# An antibody Fv against a DUF4333 protein

An arginine stands out from one of this target's beta strands, offering a binder both a long hydrocarbon stem and a charged, hydrogen-bonding tip. The target is a DUF4333 domain-containing protein from Micrococcaceae, possibly a single domain of it.

Target: MQAPITSTILAVAIAAAGGSYVLEDGINKAHLHNLTADVENCRLELTADFGFTGGHRTQAQASAEVAACKVSSGTLLTVRVAPGGYDYSITGTSVDLPGYTATMDTAAGGGIVIAPPAA

Starting Fv: VH: QVQLKESGPGLVQPSQTLSLTCTVSGFSLTSYGVNWVRQATGRGLEWMGGVGGNGGTEYNSALKSRLTITRDTSKSQVFLKMHSLQSEDTATYYCARSINLSFWANGHLDAWGQGTTVTVSS VL: DIQMTQSPASLSASLGETVTIECRASEDIDLFLAWYQQKPGKSPQLLIYNAKMLNTGVPSRFSGSGSGTQYSLKINSLQSEDVASYFCQHYLTDPATFGGGTKLELK

Backbone model:
Amino acid sequence: MQAPITSTILAVAIAAAGGSYVLEDGINKAHLHNLTADVENCRLELTADFGFTGGHRTQAQASAEVAACKVSSGTLLTVRVAPGGYDYSITGTSVDLPGYTATMDTAAGGGIVIAPPAA
Amino acid sequence: QVQLKESGPGLVQPSQTLSLTCTVSGFSLTSYGVNWVRQATGRGLEWMGGVGGNGGTEYNSALKSRLTITRDTSKSQVFLKMHSLQSEDTATYYCARSINLSFWANGHLDAWGQGTTVTVSS
Amino acid sequence: DIQMTQSPASLSASLGETVTIECRASEDIDLFLAWYQQKPGKSPQLLIYNAKMLNTGVPSRFSGSGSGTQYSLKINSLQSEDVASYFCQHYLTDPATFGGGTKLELK
């Protein structure tokens, strides 16, 4: 289980954002909150569908389900289904957060992990 | 800041084994994946394989029979070993960081090393 | 394996022009597509990930679009520093295949 990585990555993301931080940091936090919520709400929609699918999905099925999720303006969600069809990973990105990703992976406990840009 | 740097021999003879090291800084190998990509002179980029933050490895099927990727997380190093080299393996070899926080080794590559050139000649 | 076909292989354009580079996947890659810029003698650098999201520090004159099997990189108002080779890459499944590249030159 990689739960400790989630906390470390989030802390690094906040510290590494750089620039005029007082105002931009607050704006980034609001955008990150919205992005995180978009990923979590979509995960909940897929979880609610579990009873109809038996927990197994093809990539095409998962993609269609994620495409139907309602998200904040500027958010794009994508999904990858693991081999076997029972685990999946939803990745969220936002036009307001260049270089960021927010990822939920069912095989890693389902927490949302923020990866900041490399720079 | 995120950095990756490749090192290894510049010249190798056919049939020998290539050993390359990618040394990283500014991130943990348990939080991000590292992939190897090569580029022959005047040619495109070829994804070779990678190791994810969870330690899982994935390989290009065309290279899988002779390629091994390993890592030492305490030394912040990722290793590439490729057996049975031929002249077609002459290329610049890059390591690059992937956003891979789960069971996949690949992903978009958001930081790249400078590359190391390997020539395979008799 | 998913094949990535990139066109054109080379492109000449003048400063200030808009150029478009195309990338086609042999299968639906569901926005799992990145674009890279490689300047002569340098390593590739990420421009765009997830088809249309700009990486940090990338000028807004770059944009990505597309869905399914068809994707495009657009460079508005071409600058001299944009002289480079451009590569697309999918990362939906293994192997994460690259396109053949597009060499962009100034006229």

All structures and binding changes here come from computer prediction, not experiment. Antibody residues carry VH or VL and are numbered sequentially along each chain; all other residues are the target's, including that arginine, Arg80. Each candidate is built on, and compared with, the best design so far.

## CDR-H1 and the C-terminal stretch

How does VH Tyr32 to His look for binding?

Prediction: Poor; binding deteriorates sharply. VH Tyr32 rests against Ala115, near the target's C-terminus. With histidine, the complex cannot be modelled reliably, so the new contacts are unknown. A smaller, more polar ring may be a poor cover for alanine's methyl group.

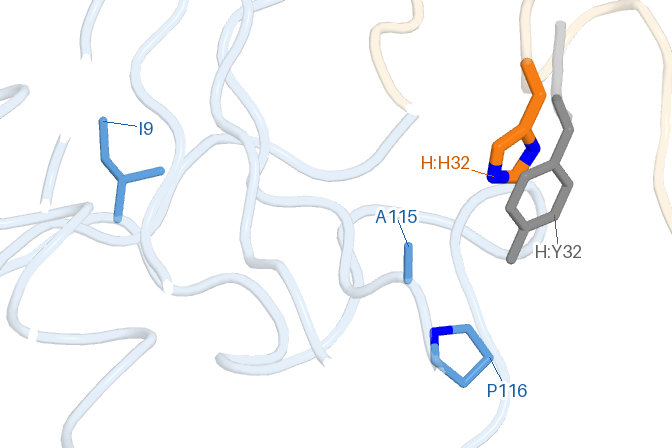
VH Tyr32 to His near Ala115 and Pro116, with the old side chain gray, the new one orange and target residues blue. Each close-up shows one of several predicted models, with close polar atoms joined by dashes; the text goes by what most predictions agree on, which may be fewer bonds.

## CDR-L1 and the bases of the CDR3 loops

Does the VL Leu31 to Gly variant represent an improvement in binding?

Prediction: No, a large regression. VL Leu31 lies across Leu76 and Thr78, on the strand leading to Arg80. The variant has no dependable placement, plausibly because glycine leaves no side chain to cover Leu76.

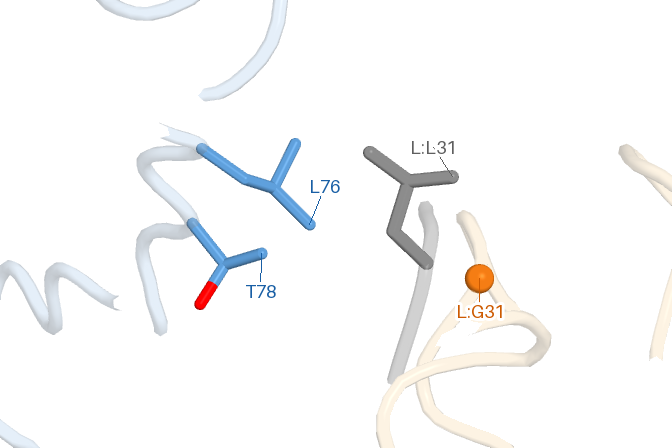
VL Leu31 to Gly beside Leu76 and Thr78.

Is binding preserved, improved or reduced following VL Leu31 to Thr together with VL Leu92 to Asn?

Prediction: Greatly reduced. VL Leu31 covers Leu76 and Thr78, while VL Leu92, in CDR-L3, meets Gln59 and Arg80. Both replacements are more polar, and threonine is shorter. Lost nonpolar contact could explain the result, but the binding mode is uncertain and neither mutation can be singled out.

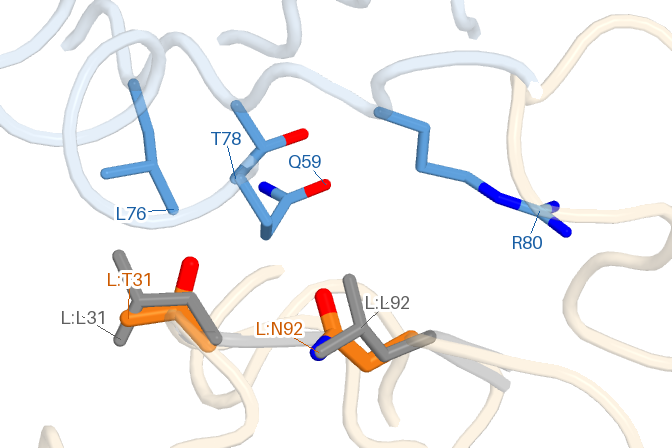
VL Leu31 to Thr and VL Leu92 to Asn, overlaid on the earlier pose near Gln59, Leu76, Thr78 and Arg80.

Is VH Arg97 to Lys, combined with VL Asp30 to Gly, bad news for binding?

Prediction: Yes, very bad news. VH Arg97, at the base of CDR-H3, contacts Ala118, and VL Asp30 hydrogen-bonds to Ser63 on a helix. Lysine keeps the charge but not arginine's flat tip, and glycine cannot make a side-chain hydrogen bond. No trustworthy complex emerges, and either change could be responsible.

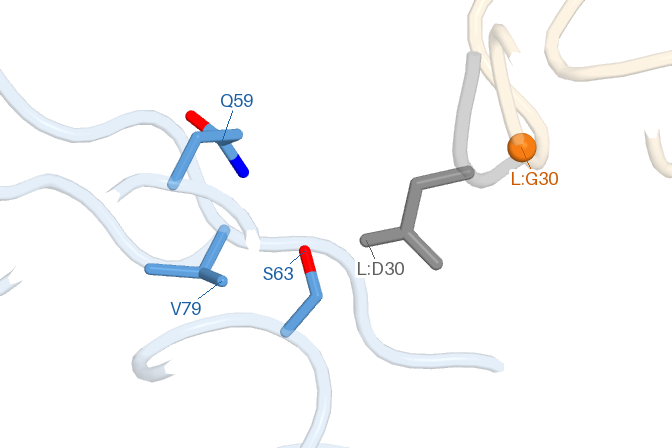
VL Asp30 to Gly near Gln59 and Ser63.

## The tip of CDR-H3

By the best estimate, does VH Trp104 to Phe strengthen, weaken or preserve binding?

Prediction: It strengthens it. The tryptophan touches Arg80 and Val81; the phenylalanine here keeps only Arg80. Next door, VH Phe103 gains Ser89, while VL Lys52 loses Leu76. The smaller ring may let the loop settle more closely against the sheet. This mutation is carried forward.

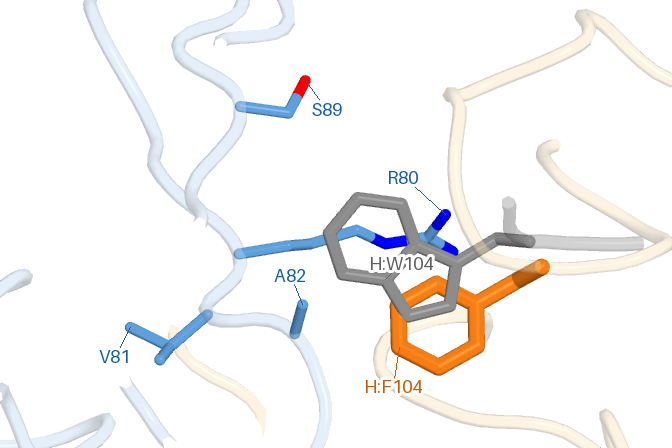
VH Trp104 to Phe near Arg80, Val81, Ala82 and Ser89.

## The light chain across the sheet

Can a variant with VL Leu31 to Tyr and VL Met53 to Leu out-bind the best design so far?

Prediction: No, it falls far short. VL Leu31 shares Leu76 with VL Met53 of CDR-L2, which also reaches Thr93 and Val95. A bulky tyrosine might crowd this patch, or a branched leucine might fit it less well than flexible methionine. The variant's position is too uncertain to say.

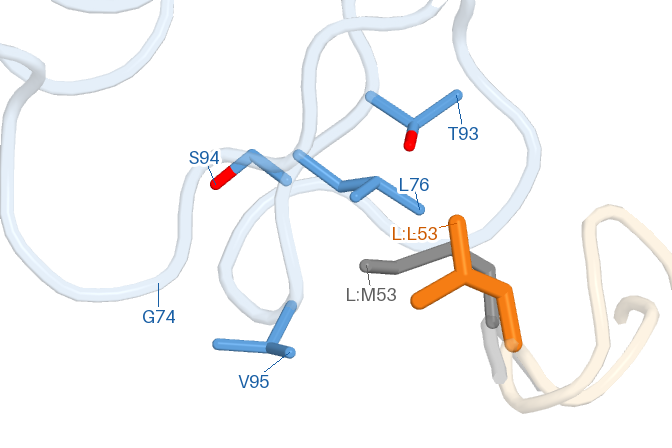
VL Met53 to Leu near Leu76, Thr93 and Val95.

How does VL Lys52 to Arg look for binding?

Prediction: Poor; binding deteriorates. The lysine has no steady target contact at this stage, and arginine only grazes Leu76. A larger charged group has little to offer a leucine, though so faint a contact does not really explain the loss.

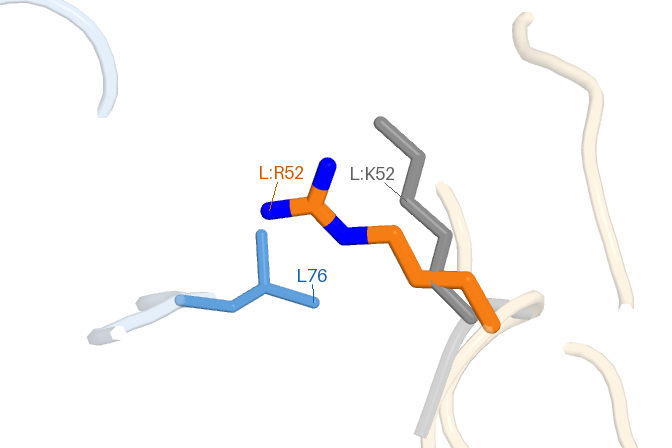
VL Lys52 to Arg beside Leu76.

Does the VL Phe32 to Tyr variant improve binding?

Prediction: No; binding is about the same. Both rings lie along Thr78, Val79 and Arg80. Tyrosine adds hydrogen bonds to Thr78 and to the backbone of Val79 and Arg80. These may only repay the cost of stripping water from the polar groups involved. Phenylalanine stays.

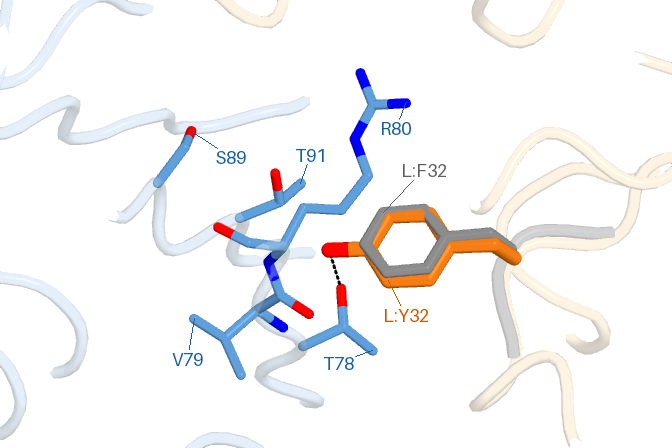
VL Phe32 to Tyr along Thr78, Val79 and Arg80.

Is binding preserved, improved or reduced following VL Leu54 to Ile plus VL Leu92 to Trp?

Prediction: Greatly reduced. Either residue at VL 54 just brushes Pro98 and Gly99. VL Leu92, however, now lies against Arg80 and hydrogen-bonds to it through its backbone, whereas tryptophan contacts Gln59 instead. VH Leu101 also loses Arg80. The bulky ring may disturb the arginine's surroundings, although the paired mutations leave that unproven.

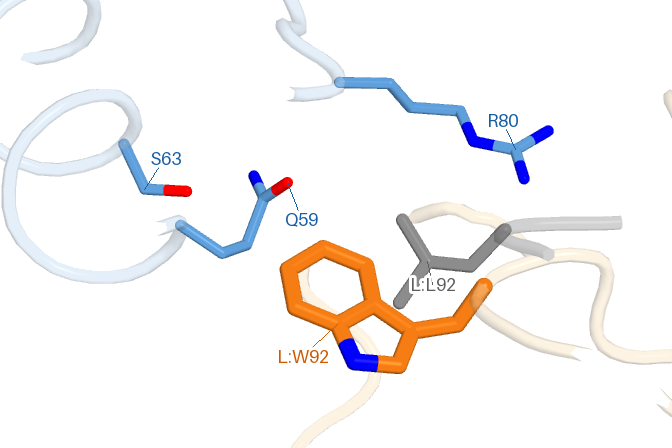
VL Leu92 to Trp near Gln59, Ser63 and Arg80.

Is VL Leu31 to His, together with VL Ala96 to Ser, bad news for binding?

Prediction: No, it's good news. VL His31 keeps Leu76 but gives up Thr78, and VL 96, in CDR-L3, has no steady target contact before or after. Elsewhere, VL Asn50 gains a hydrogen bond to Thr93, VL Lys52 regains Leu76, and VH Leu101 trades Arg80 for Val113.

Histidine may cover Leu76 better than glycine or threonine without tyrosine's bulk, but the serine could also be acting indirectly. Both mutations are carried forward.

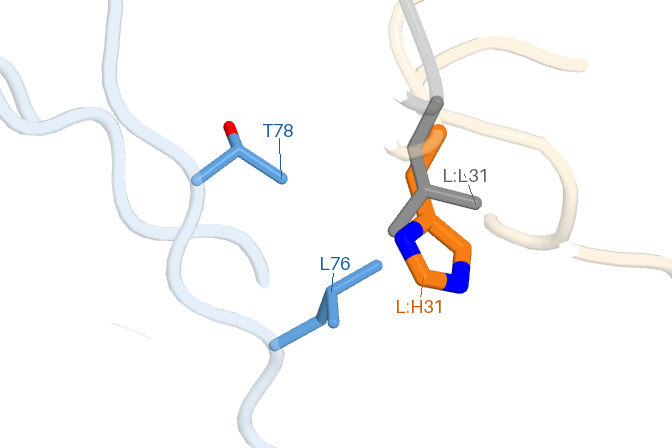
VL Leu31 to His beside Leu76 and Thr78.

## CDR-H3 around Arg80

By the best estimate, does VH Leu101 to His with VH Phe103 to Tyr strengthen, weaken or preserve binding?

Prediction: It roughly preserves it. VH Leu101 touches Thr103 and Val113; histidine leaves them to hydrogen-bond with Arg80 and Ser89. VH Phe103 nestles among Val81, Ala82, Asp87, Tyr88, Ser89 and Asp105; tyrosine keeps Ala82 and Asp87, hydrogen-bonds to the latter, and reaches Pro83 and Ala107.

Nearby, VH Ser102 and VH Asn106 gain hydrogen bonds to Asp105 and Arg80 respectively, and VH Phe104 meets Ala82. The polar gains seem to balance the packing given up, and neither mutation is kept.

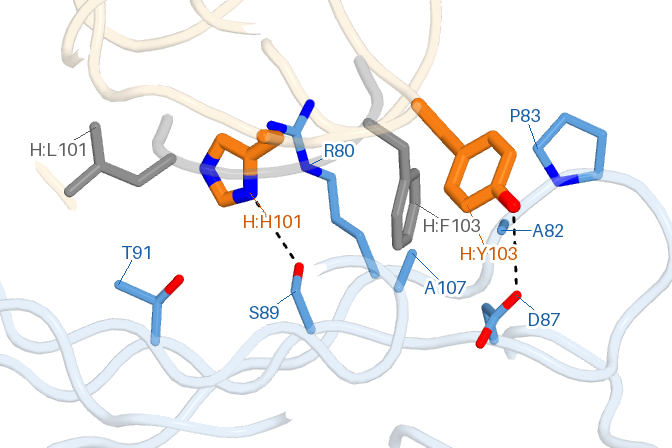
VH Leu101 to His and VH Phe103 to Tyr near Arg80, Ala82, Asp87 and Ser89.

## CDR-L2 and the adjoining framework

Can the VL Asn50 to Ser variant out-bind the best design so far?

Prediction: Yes, it can. The asparagine touches Thr93 and hydrogen-bonds to it; serine keeps the contact without the bond. The contacts alone do not explain the gain, though a smaller side chain may fit more easily against the sheet. Serine is carried forward.

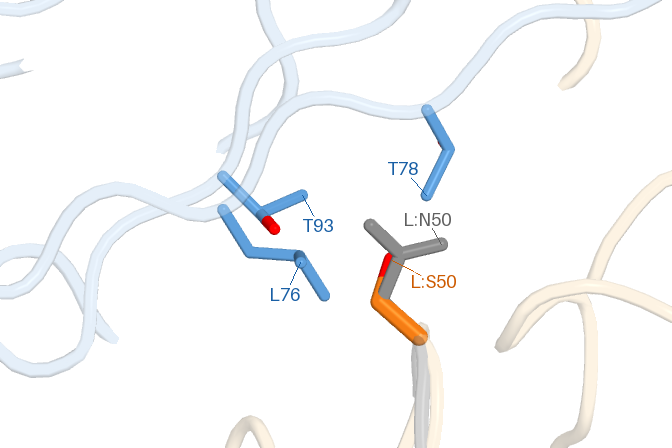
VL Asn50 to Ser near Leu76, Thr78 and Thr93.

How does VL Tyr49 to Phe look for binding?

Prediction: Poor; binding deteriorates. This framework tyrosine sits against Thr93, Gly99 and Tyr100, hydrogen-bonding to the backbone of the last two. Phenylalanine touches Thr93, Gly99 and Thr101 but loses those bonds. VH Leu101 also loses Thr103 and VL Ser50 loses Thr93, while VH Asp110 gains Ala118. The hydroxyl probably helps pin the antibody to this target loop, so tyrosine stays.

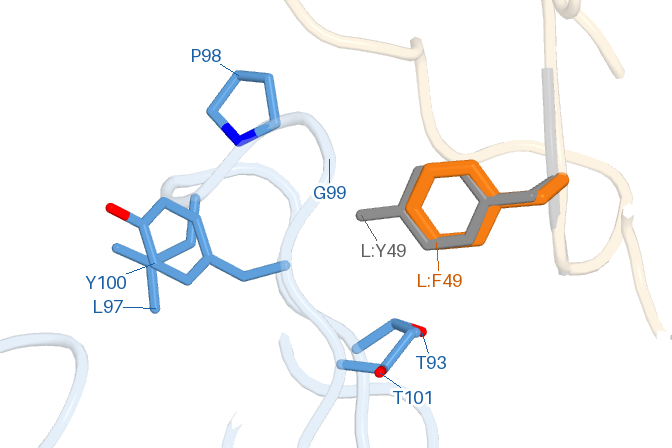
VL Tyr49 to Phe near Thr93, Gly99, Tyr100 and Thr101.

## The base of CDR-H3

Does the VH Arg97 to Leu variant represent an improvement in binding?

Prediction: No, a large regression. The arginine contacts Ala118, and the leucine variant cannot be placed with any certainty. Since the lysine-containing candidate also fared badly, arginine's shape and hydrogen bonding may matter beyond charge. It could be supporting CDR-H3 itself, as arginines at this position often do.

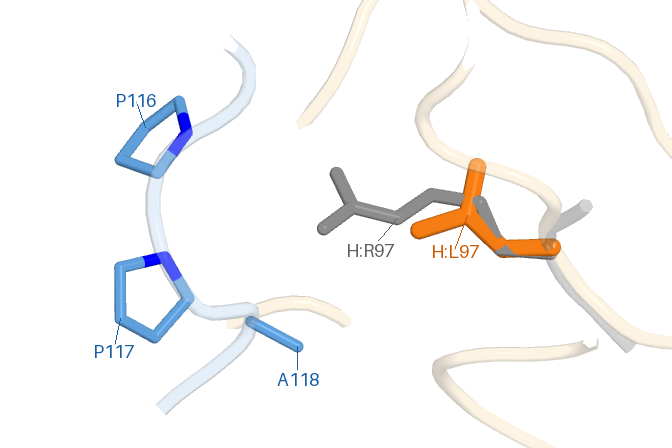
VH Arg97 to Leu, overlaid on the earlier pose near Pro116, Pro117 and Ala118.

## The whole interface

The best design overall carries VH Trp104 to Phe, VL Leu31 to His, VL Ala96 to Ser and VL Asn50 to Ser. Its interface is modelled with confidence, and it is predicted to bind far better than the starting Fv.

Final Fv: VH: QVQLKESGPGLVQPSQTLSLTCTVSGFSLTSYGVNWVRQATGRGLEWMGGVGGNGGTEYNSALKSRLTITRDTSKSQVFLKMHSLQSEDTATYYCARSINLSFFANGHLDAWGQGTTVTVSS VL: DIQMTQSPASLSASLGETVTIECRASEDIDHFLAWYQQKPGKSPQLLIYSAKMLNTGVPSRFSGSGSGTQYSLKINSLQSEDVASYFCQHYLTDPSTFGGGTKLELK

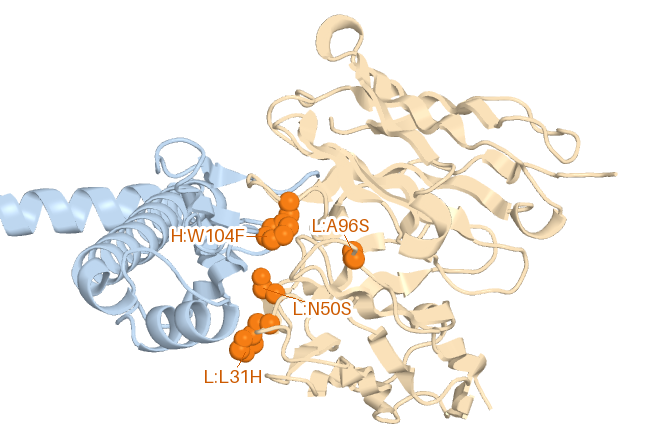
The final complex, with the target pale blue, the binder pale orange and side chains that differ from the start as orange spheres.

## What this target wants

The predictions favor aromatic rings around Arg80: VL Phe32, VH Phe103 and VH Phe104, with VH Ser102, VH Asn106 and the VL Tyr91 backbone supplying hydrogen bonds. Phenylalanine is preferred to tryptophan at VH 104, and tyrosine is tolerated at VL 32.

Across the sheet, they favor VL His31 (tested only with VL Ser96) and VL Met53 over Leu76, a small serine at VL 50 beside Thr93, and a hydroxyl-bearing tyrosine at VL 49 for the Gly99–Tyr100 backbone. At the C-terminus, they favor keeping VH Tyr32 against Ala115 and VH Arg97 against Ala118.

They argue against glycine at VL 31 and arginine at VL 52. On the weaker evidence of paired mutations, VL Asp30 and VL Leu92 are also best left alone. Extra hydrogen bonds do not by themselves improve predicted binding here; how well a side chain fits appears to matter more.